# Designing a minibinder against a DUF551 protein

The target is a DUF551 domain-containing protein from Bacteroidales, and the sequence shown may be only one domain of it.

Target: MKLKDIASQLANRINQPAVIEVYLRQVYAKGFIDGTKQSPWISVKEGLPCDQNIVLVRSQYGSKSTAYYCDNNIGFVIYGENAYKVFGVVTHWMPIPELEEN

Starting binder: SNRAARVRKRIKASDIEPEIKGVFLTYFHMAAVAESERDLEIVAEYGEMGIKENEKEKAEAEANQ

The predicted pose of the binder on its target:
Amino acid sequence: MKLKDIASQLANRINQPAVIEVYLRQVYAKGFIDGTKQSPWISVKEGLPCDQNIVLVRSQYGSKSTAYYCDNNIGFVIYGENAYKVFGVVTHWMPIPELEEN
Amino acid sequence: SNRAARVRKRIKASDIEPEIKGVFLTYFHMAAVAESERDLEIVAEYGEMGIKENEKEKAEAEANQ
């Protein structure tokens, strides 16, 4: 199993909706407490991820998932399919931040 | 779990491509925040597989030069 496949399978094995919701609630609460109300979500109209990156995505229905972003001609890929086929239209995305612990 | 913590450190120290490394570290973070022992075990297991496969892929890439 290739490294990229291992990473994709990890994403498929985690109960992503529950884990993503907990993470997002903490990020939103932190922004509210710190007085910053800016959403961590980036509109696809404002910008797109770097090629071949794994990101968090949000659909027009509010559904959330991890996705690969492929070049301009393919877009967001979920479970090996174009996101619009199996997920919906991606309206927003968020980079998956690296943990900074020293 | 101690296993998860050890594997996370190995991932951070590895030469895995930053984008892929970011996936592993993000799911470690999320599993820890959710306090999910099941998910911590899953991320540890896949993290170990990732470390081993990264070493194989780099050796294979050098062999094909």

The site centres on the target's N-terminal helix, where Leu3, Ile6, Ala7, Leu10 and Ile14 form a hydrophobic strip flanked by Lys2, Gln9 and Arg13. The 65-residue binder lays its helices 2 and 3 along this strip, while helix 1 reaches the target's C-terminal tail.

All structures and outcomes here come from prediction, and no binding was measured. Each trial mutates the working design, the best binder so far, which is initially the starting sequence.

## Along the target's first helix

Q: Trial 1 is Y46R/E60I. Binder Tyr46 packs against target Ile6, Gln9, Leu10 and Arg13, hydrogen-bonding to the last, and binder Glu60 forms a salt bridge with target Lys2. Does this pair affect binding at all?

A: Yes, it is predicted to weaken it, and no reliable complex emerges. Arginine may be repelled by target Arg13, and isoleucine cannot form the salt bridge. The working design stays.

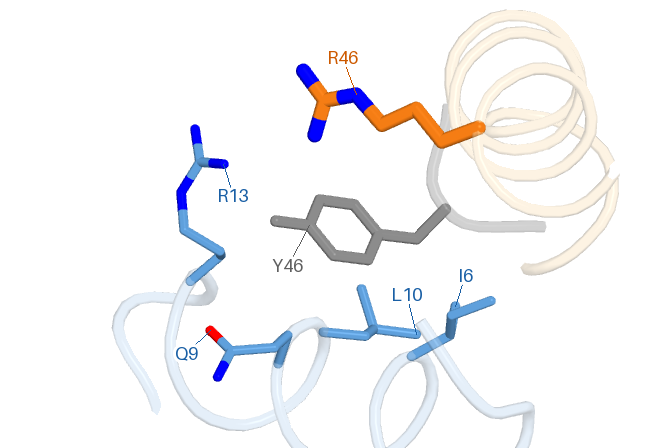
Y46R overlaid on the earlier pose near target Ile6, Gln9, Leu10 and Arg13, with the old side chain gray, the new one orange and target residues blue. Each close-up shows one of several predicted models, with close polar atoms joined by dashes; the text follows the consensus of the predictions, so the two can differ.

Q: Trial 2 is F24Y/E53N. Binder Phe24 rests on target Leu3, Ile6, Ala7 and Leu10, and binder Glu53 on target Met1, Lys2, Leu3 and Ile6. Would these mutations compromise the binder's hold?

A: Yes, probably, and the modelled placement becomes uncertain. Asparagine may be too short to cover the target's N-terminus, though the two effects cannot be separated. Neither mutation is kept.

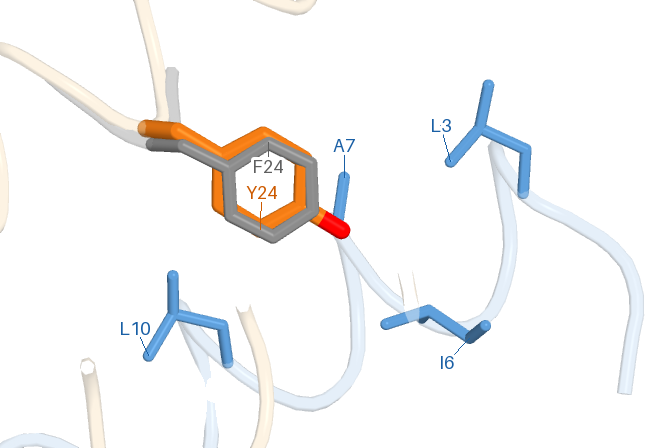
F24Y overlaid on the earlier pose, beside target Leu3, Ile6, Ala7 and Leu10.

Q: Trial 3, L25Q/Y46I, replaces binder Leu25, which has no lasting target contact, and Tyr46, which lies over target Leu10. Should binding rise or fall relative to the working design?

A: It is expected to fall, so the pair is dropped. Isoleucine seems chemically suited to the strip, and without a dependable pose the cause stays unclear.

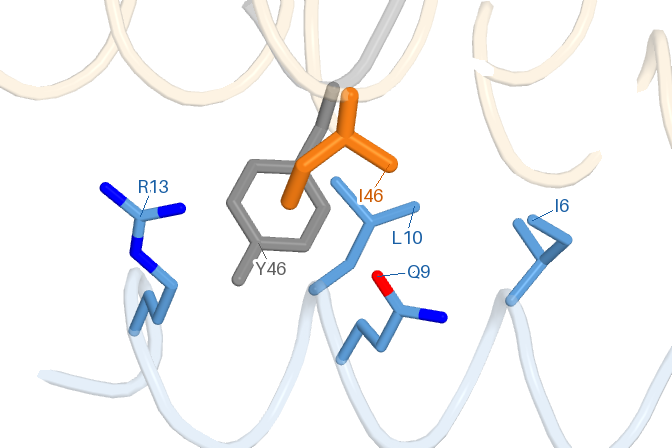
Y46I with target Ile6, Gln9, Leu10 and Arg13.

Q: Trial 4 is T26D/G50A. Binder Thr26 makes no steady contact, and binder Gly50 just grazes target Leu3 and Ile6. Is this variant better, worse or the same?

A: Worse, by prediction, with no trustworthy docking, and it is set aside. A methyl at 50 might crowd the interface, or aspartate might destabilize helix 2.

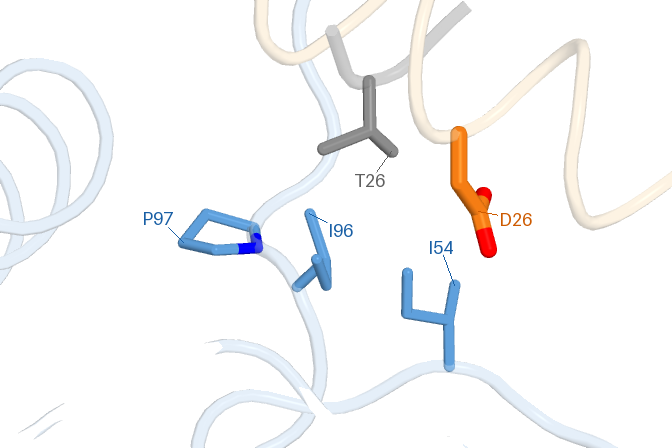
T26D with target Ile54, Ile96 and Pro97.

## Around the target's N-terminus

Q: Trial 5 is E53K/E57Q. Binder Glu53 lies against the target's first residues, and binder Glu57 packs on target Leu3 and hydrogen-bonds to its backbone. Does binding change?

A: Yes, predicted binding weakens and the pose becomes doubtful. Acidic side chains plausibly suit target Lys2 and the start of a helix, whose backbone NH groups need partners. Both glutamates stay.

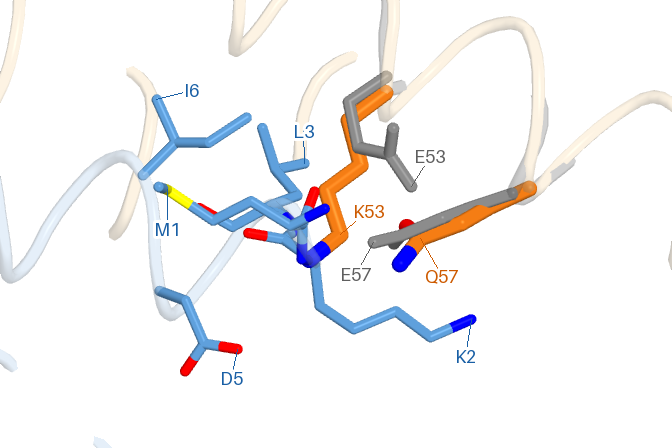
E53K/E57Q overlaid on the earlier pose, near target Met1, Lys2, Leu3, Asp5 and Ile6.

Q: Trial 6, K21I/E53L, changes binder Lys21, which has no regular target partner, and Glu53, which touches target Lys2 and Leu3. Is the hold likely to suffer?

A: Yes, it is expected to loosen, with no convincing complex, so both are discarded. Leucine offers packing but no charge, which may matter beside target Lys2.

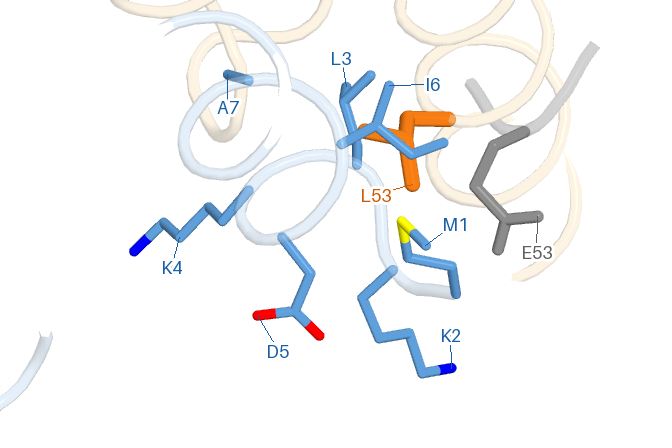
E53L overlaid on the earlier pose, beside target Met1 through Ala7.

## The middle of the strip and its edges

Q: Trial 7 is L25A/Y46K. Binder Leu25 lacks a steady contact, while binder Tyr46 hydrogen-bonds to target Arg13. Would the pair raise or lower binding?

A: Lower it, the prediction suggests, and no firm pose is found. Lysine would bring positive charge near target Arg13, though losing Leu25 could also contribute. The working design is unchanged.

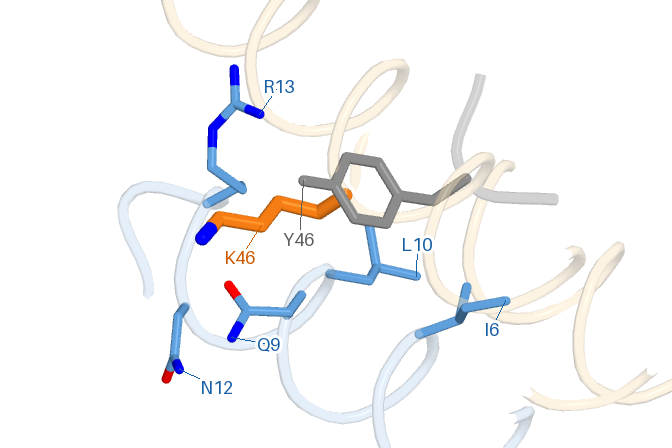
Y46K overlaid on the earlier pose, near target Ile6, Gln9, Leu10, Asn12 and Arg13.

Q: Trial 8, L25K/Y27H, changes the same binder leucine along with Tyr27, which packs on target Leu10, Ala11, Ile14 and Gln16 and hydrogen-bonds to Gln16. How does it compare with the working design?

A: It is predicted to be worse and is dropped. Its position on the target is uncertain, but the smaller, more polar histidine may cover this patch poorly.

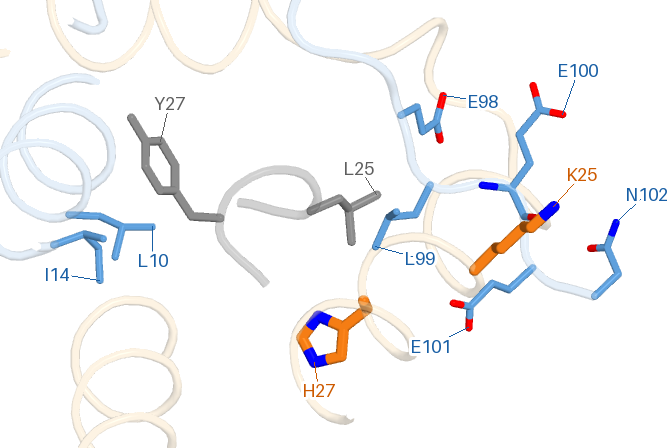
L25K/Y27H overlaid on the earlier pose, with target Leu10, Ile14 and Glu98 through Asn102.

Q: Trial 9 is I16Y/E53K. Binder Ile16, in a loop, brushes target Leu3, and binder Glu53 sits against target Lys2. Does this do anything to binding?

A: Yes, modelled binding drops, with no reliable placement, and neither is retained. Sharing E53K with trial 5 points toward the charge reversal, without isolating it.

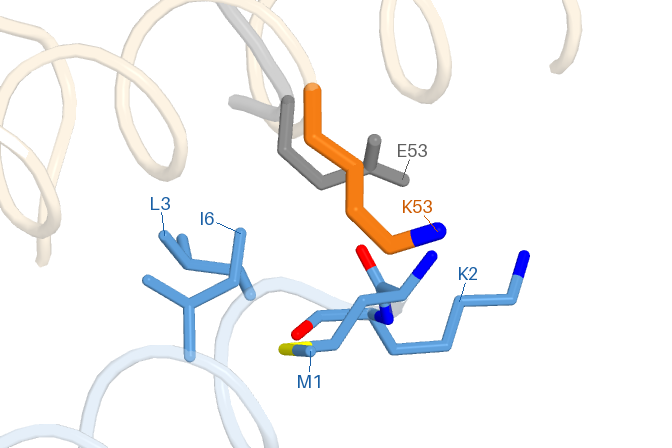
E53K overlaid on the earlier pose, beside target Met1, Lys2, Leu3 and Ile6.

## The aromatic side chains and their neighbours

Q: Trial 10, F24Y/Y46V, replaces binder Phe24 and Tyr46, both of which contact target Ile6 and Leu10. Would this compromise the hold?

A: Unlikely; the predicted hold stays about the same, so the working design remains. Binder Tyr24 touches only target Ala7 and Leu10, and Val46 only target Ile6 and Leu10. New contacts may compensate: binder Arg8 hydrogen-bonds to the backbone of target Leu99, Glu19 meets target Tyr68, and Ile20 meets target Lys4. The hydrogen bond from position 46 appears dispensable.

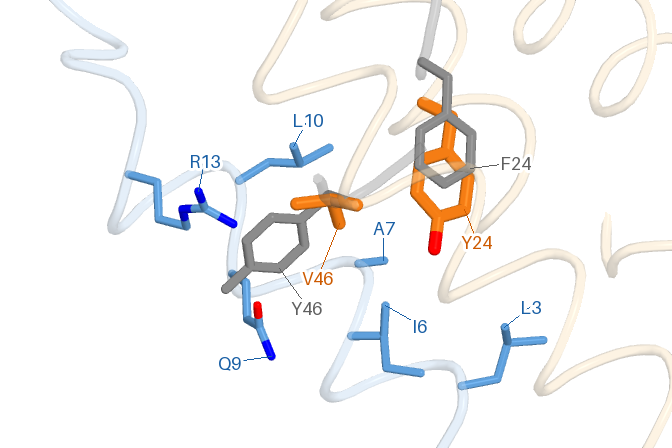
F24Y/Y46V with target Leu3, Ile6, Ala7, Gln9, Leu10 and Arg13.

Q: Trial 11, F24N/Y46M, changes the same two binder rings over target Ile6 and Leu10. Is binding expected to go up or down?

A: Down, most likely, and the complex is no longer well defined. Small, polar asparagine probably fits the hydrophobic strip badly. The pair is dropped.

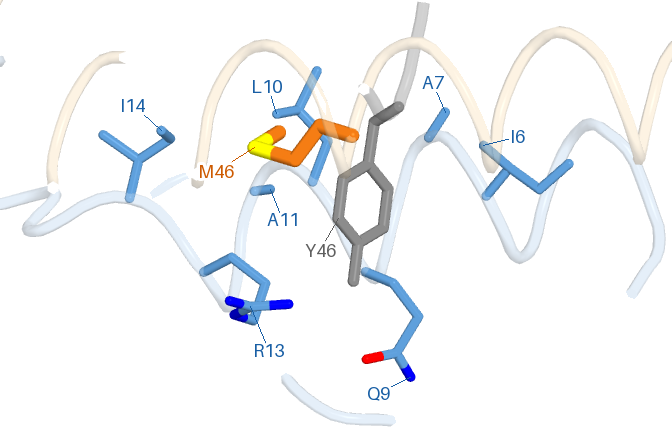
Y46M overlaid on the earlier pose, with target Ile6, Gln9, Leu10, Arg13 and Ile14.

Q: Trial 12 is V23Y/T26K. Binder Val23 packs on target Ala7, while binder Thr26 has no consistent partner. Better, worse or the same?

A: Worse, as computed, with no dependable pose. Tyrosine may be too bulky for valine's space, or lysine may be unwelcome nearby. Neither goes forward.

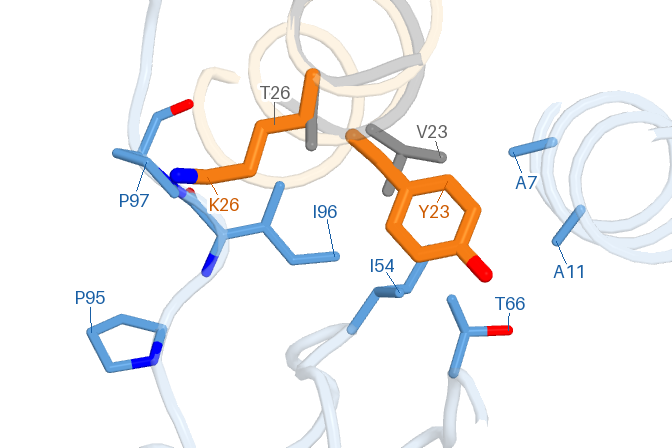
V23Y/T26K overlaid on the earlier pose, near target Ala7, Ala11, Ile54, Thr66 and Ile96.

Q: Trial 13, Y27V/Y46H, replaces the binder tyrosines that share target Leu10 and hydrogen-bond to target Gln16 and Arg13, respectively. Is there any effect on binding?

A: Yes, it is predicted to weaken, and the docking is unreliable. Valine probably lacks the reach of Tyr27, and histidine is rather polar for the strip. Both are discarded.

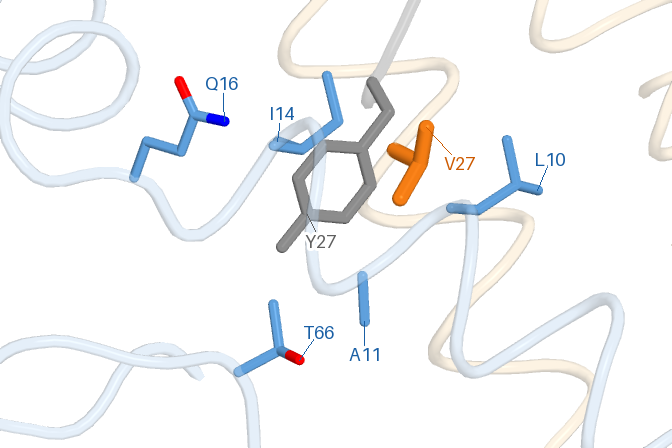
Y27V with target Leu10, Ala11, Ile14, Gln16 and Thr66.

Q: Trial 14 is F24A/E53D. Binder Phe24 and Glu53 both press on target Leu3 and Ile6. Would the binder's grip suffer?

A: Yes, probably, and no credible complex is modelled. Alanine likely leaves a gap, while aspartate keeps the charge but shortens the reach. The working design stands.

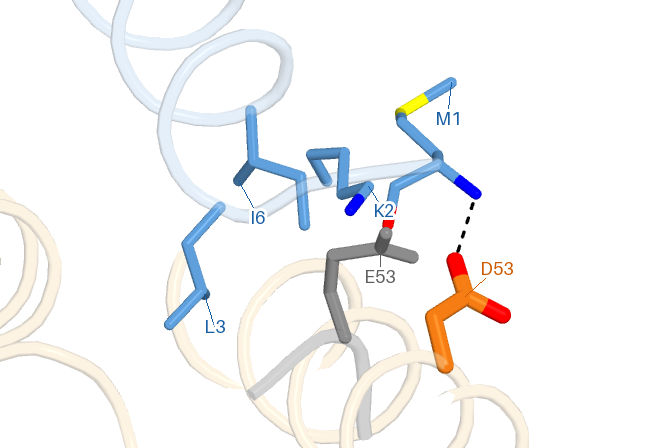
E53D with target Met1, Lys2, Leu3 and Ile6.

Q: Trial 15, F24Y/E53A, changes the same binder residues over target Leu3 and Ile6. Should it raise or lower binding?

A: Lower it, by prediction, leaving the pose unsettled, so it is dropped. Since F24Y is tolerated alongside Y46V, losing Glu53 is the likelier cause.

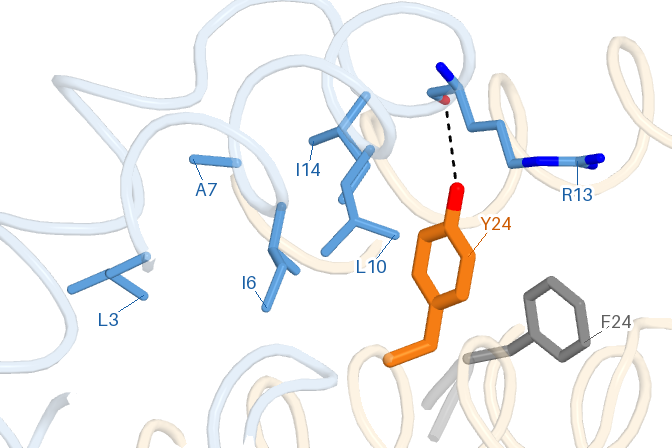
F24Y with target Leu3, Ile6, Ala7, Leu10, Arg13 and Ile14.

Q: Trial 16 is A31P/E60K. Binder Ala31, in helix 2, has no stable target contact, and binder Glu60 pairs with target Lys2. Is the variant better, worse or the same?

A: Predicted worse, with no clear binding mode, and not kept. Proline may disrupt the helix, and lysine could turn attraction into repulsion.

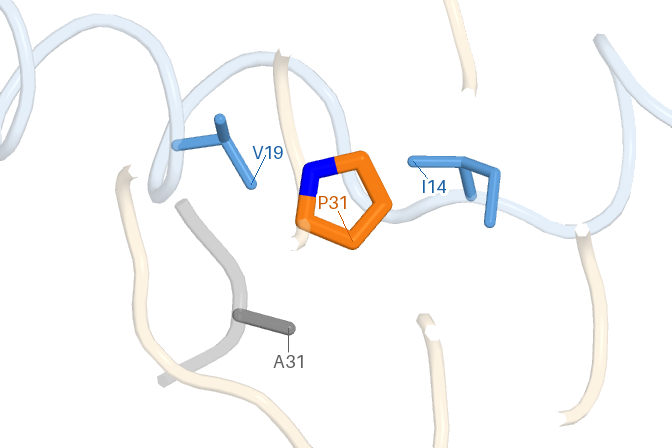
A31P with target Ile14 and Val19.

Q: Trial 17, F24W/E53G, replaces binder Phe24, over target Ala7 and Leu10, and Glu53, against target Met1 and Lys2. Does binding change at all?

A: Yes, it is expected to weaken, and the placement cannot be trusted. Tryptophan may be oversized, while glycine removes packing and tends to loosen helices. Both are set aside.

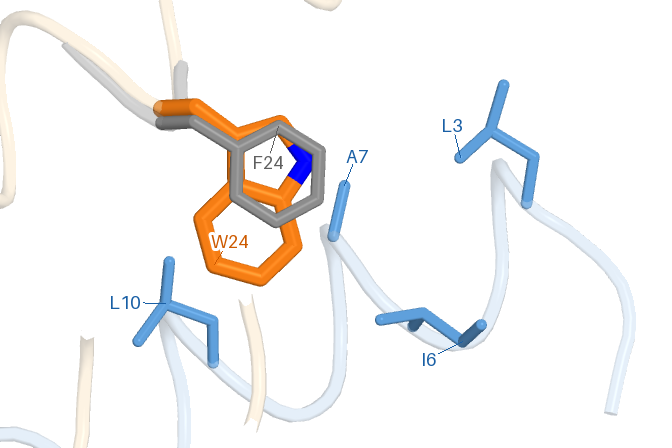
F24W overlaid on the earlier pose, beside target Leu3, Ile6, Ala7 and Leu10.

## The target's tail and the far end of the strip

Q: Trial 18 is R8S/Y46F. Binder Arg8 packs on target Leu99 and forms a salt bridge with target Glu101. Binder Tyr46 covers target Ile6, Gln9 and Leu10 and hydrogen-bonds to Arg13. Would these mutations compromise the hold?

A: Unlikely; the predicted hold tightens greatly, and this becomes the working design. Binder Ser8 has no steady contact, while Phe46 keeps the tyrosine's packing partners without the hydrogen bond. Binder Thr26 now packs on target Ile54, Tyr27 hydrogen-bonds to target Thr66, and Met30 reaches target Ile96. A nonpolar ring may suit the strip better, or releasing the tail may let helix 2 settle. Neither mutation can be credited alone.

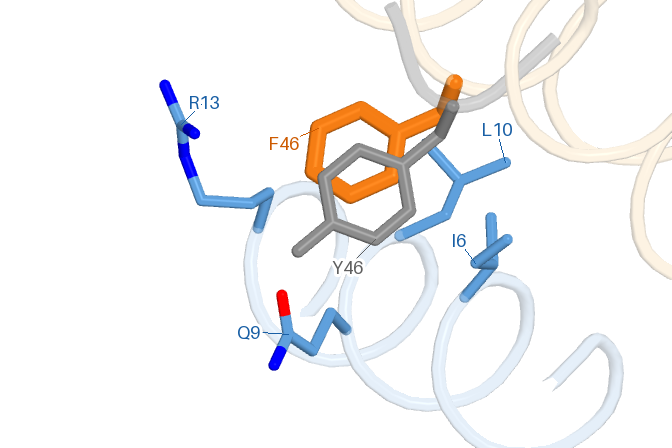
Y46F with target Ile6, Gln9, Leu10 and Arg13.

Q: Trial 19 adds M30I/D39N. Binder Met30 now packs on target Tyr23, Thr66 and Ile96, and binder Asp39 on target Ile14 and Val19. Relative to the working design, would binding rise or fall?

A: It is predicted to rise by a large margin, and both mutations are kept. Binder Ile30 packs on target Ile14 and Tyr23, and Asn39 retains target Ile14. Binder Val23 gains target Ala7, Val43 gains target Ile14, and Glu35 hydrogen-bonds to target Gln26. Compact isoleucine and uncharged asparagine may both fit better around target Ile14, though their shares are unknown.

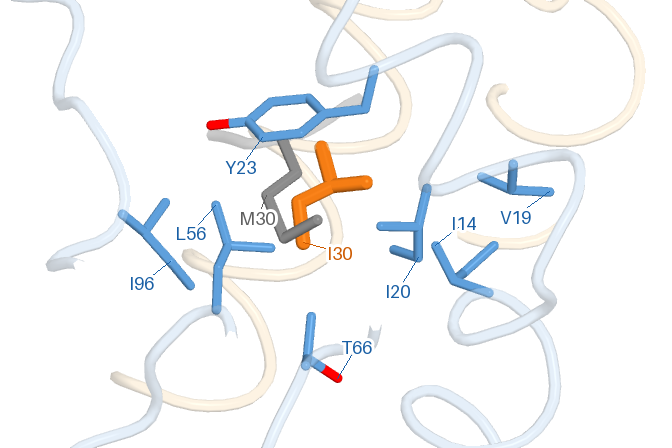
M30I with target Ile14, Val19, Ile20, Tyr23, Leu56, Thr66 and Ile96.

## What this target wants

The best design overall carries R8S/M30I/D39N/Y46F. It is predicted to bind far better than the start, with a confidently modelled interface.

Final binder: SNRAARVSKRIKASDIEPEIKGVFLTYFHIAAVAESERNLEIVAEFGEMGIKENEKEKAEAEANQ

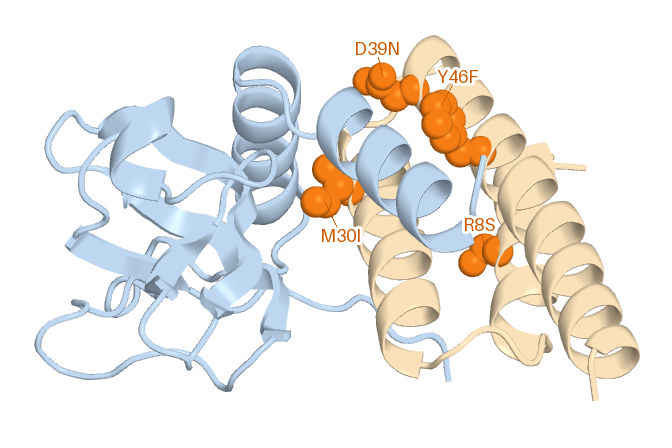
The final complex, with the target pale blue, the binder pale orange and side chains that differ from the start as orange spheres.

The predictions favor hydrophobic cover along the target's first helix, supplied by binder Ile20, Val23, Phe24, Ile30, Val43, Phe46 and Met49. They also favor tyrosine at binder position 27, which both packs and hydrogen-bonds to target Thr66. Around target Tyr23 sit binder His29, Ile30, Val33 and Ala34, with neutral Asn39 against target Ile14.

Polar contacts secure the edges. Binder Glu35 engages target Gln26 and Lys30, while Glu53 and Glu57 meet the target's N-terminus. Every variant replacing Glu53 is predicted to bind worse. The binder needs neither Arg8's salt bridge nor a hydroxyl at 46.

The predictions argue against positive charge facing target Lys2 or Arg13, small side chains at binder positions 24 and 27, extra bulk at 23, and proline in helix 2. Because all mutations come in pairs, each single-position preference remains an inference.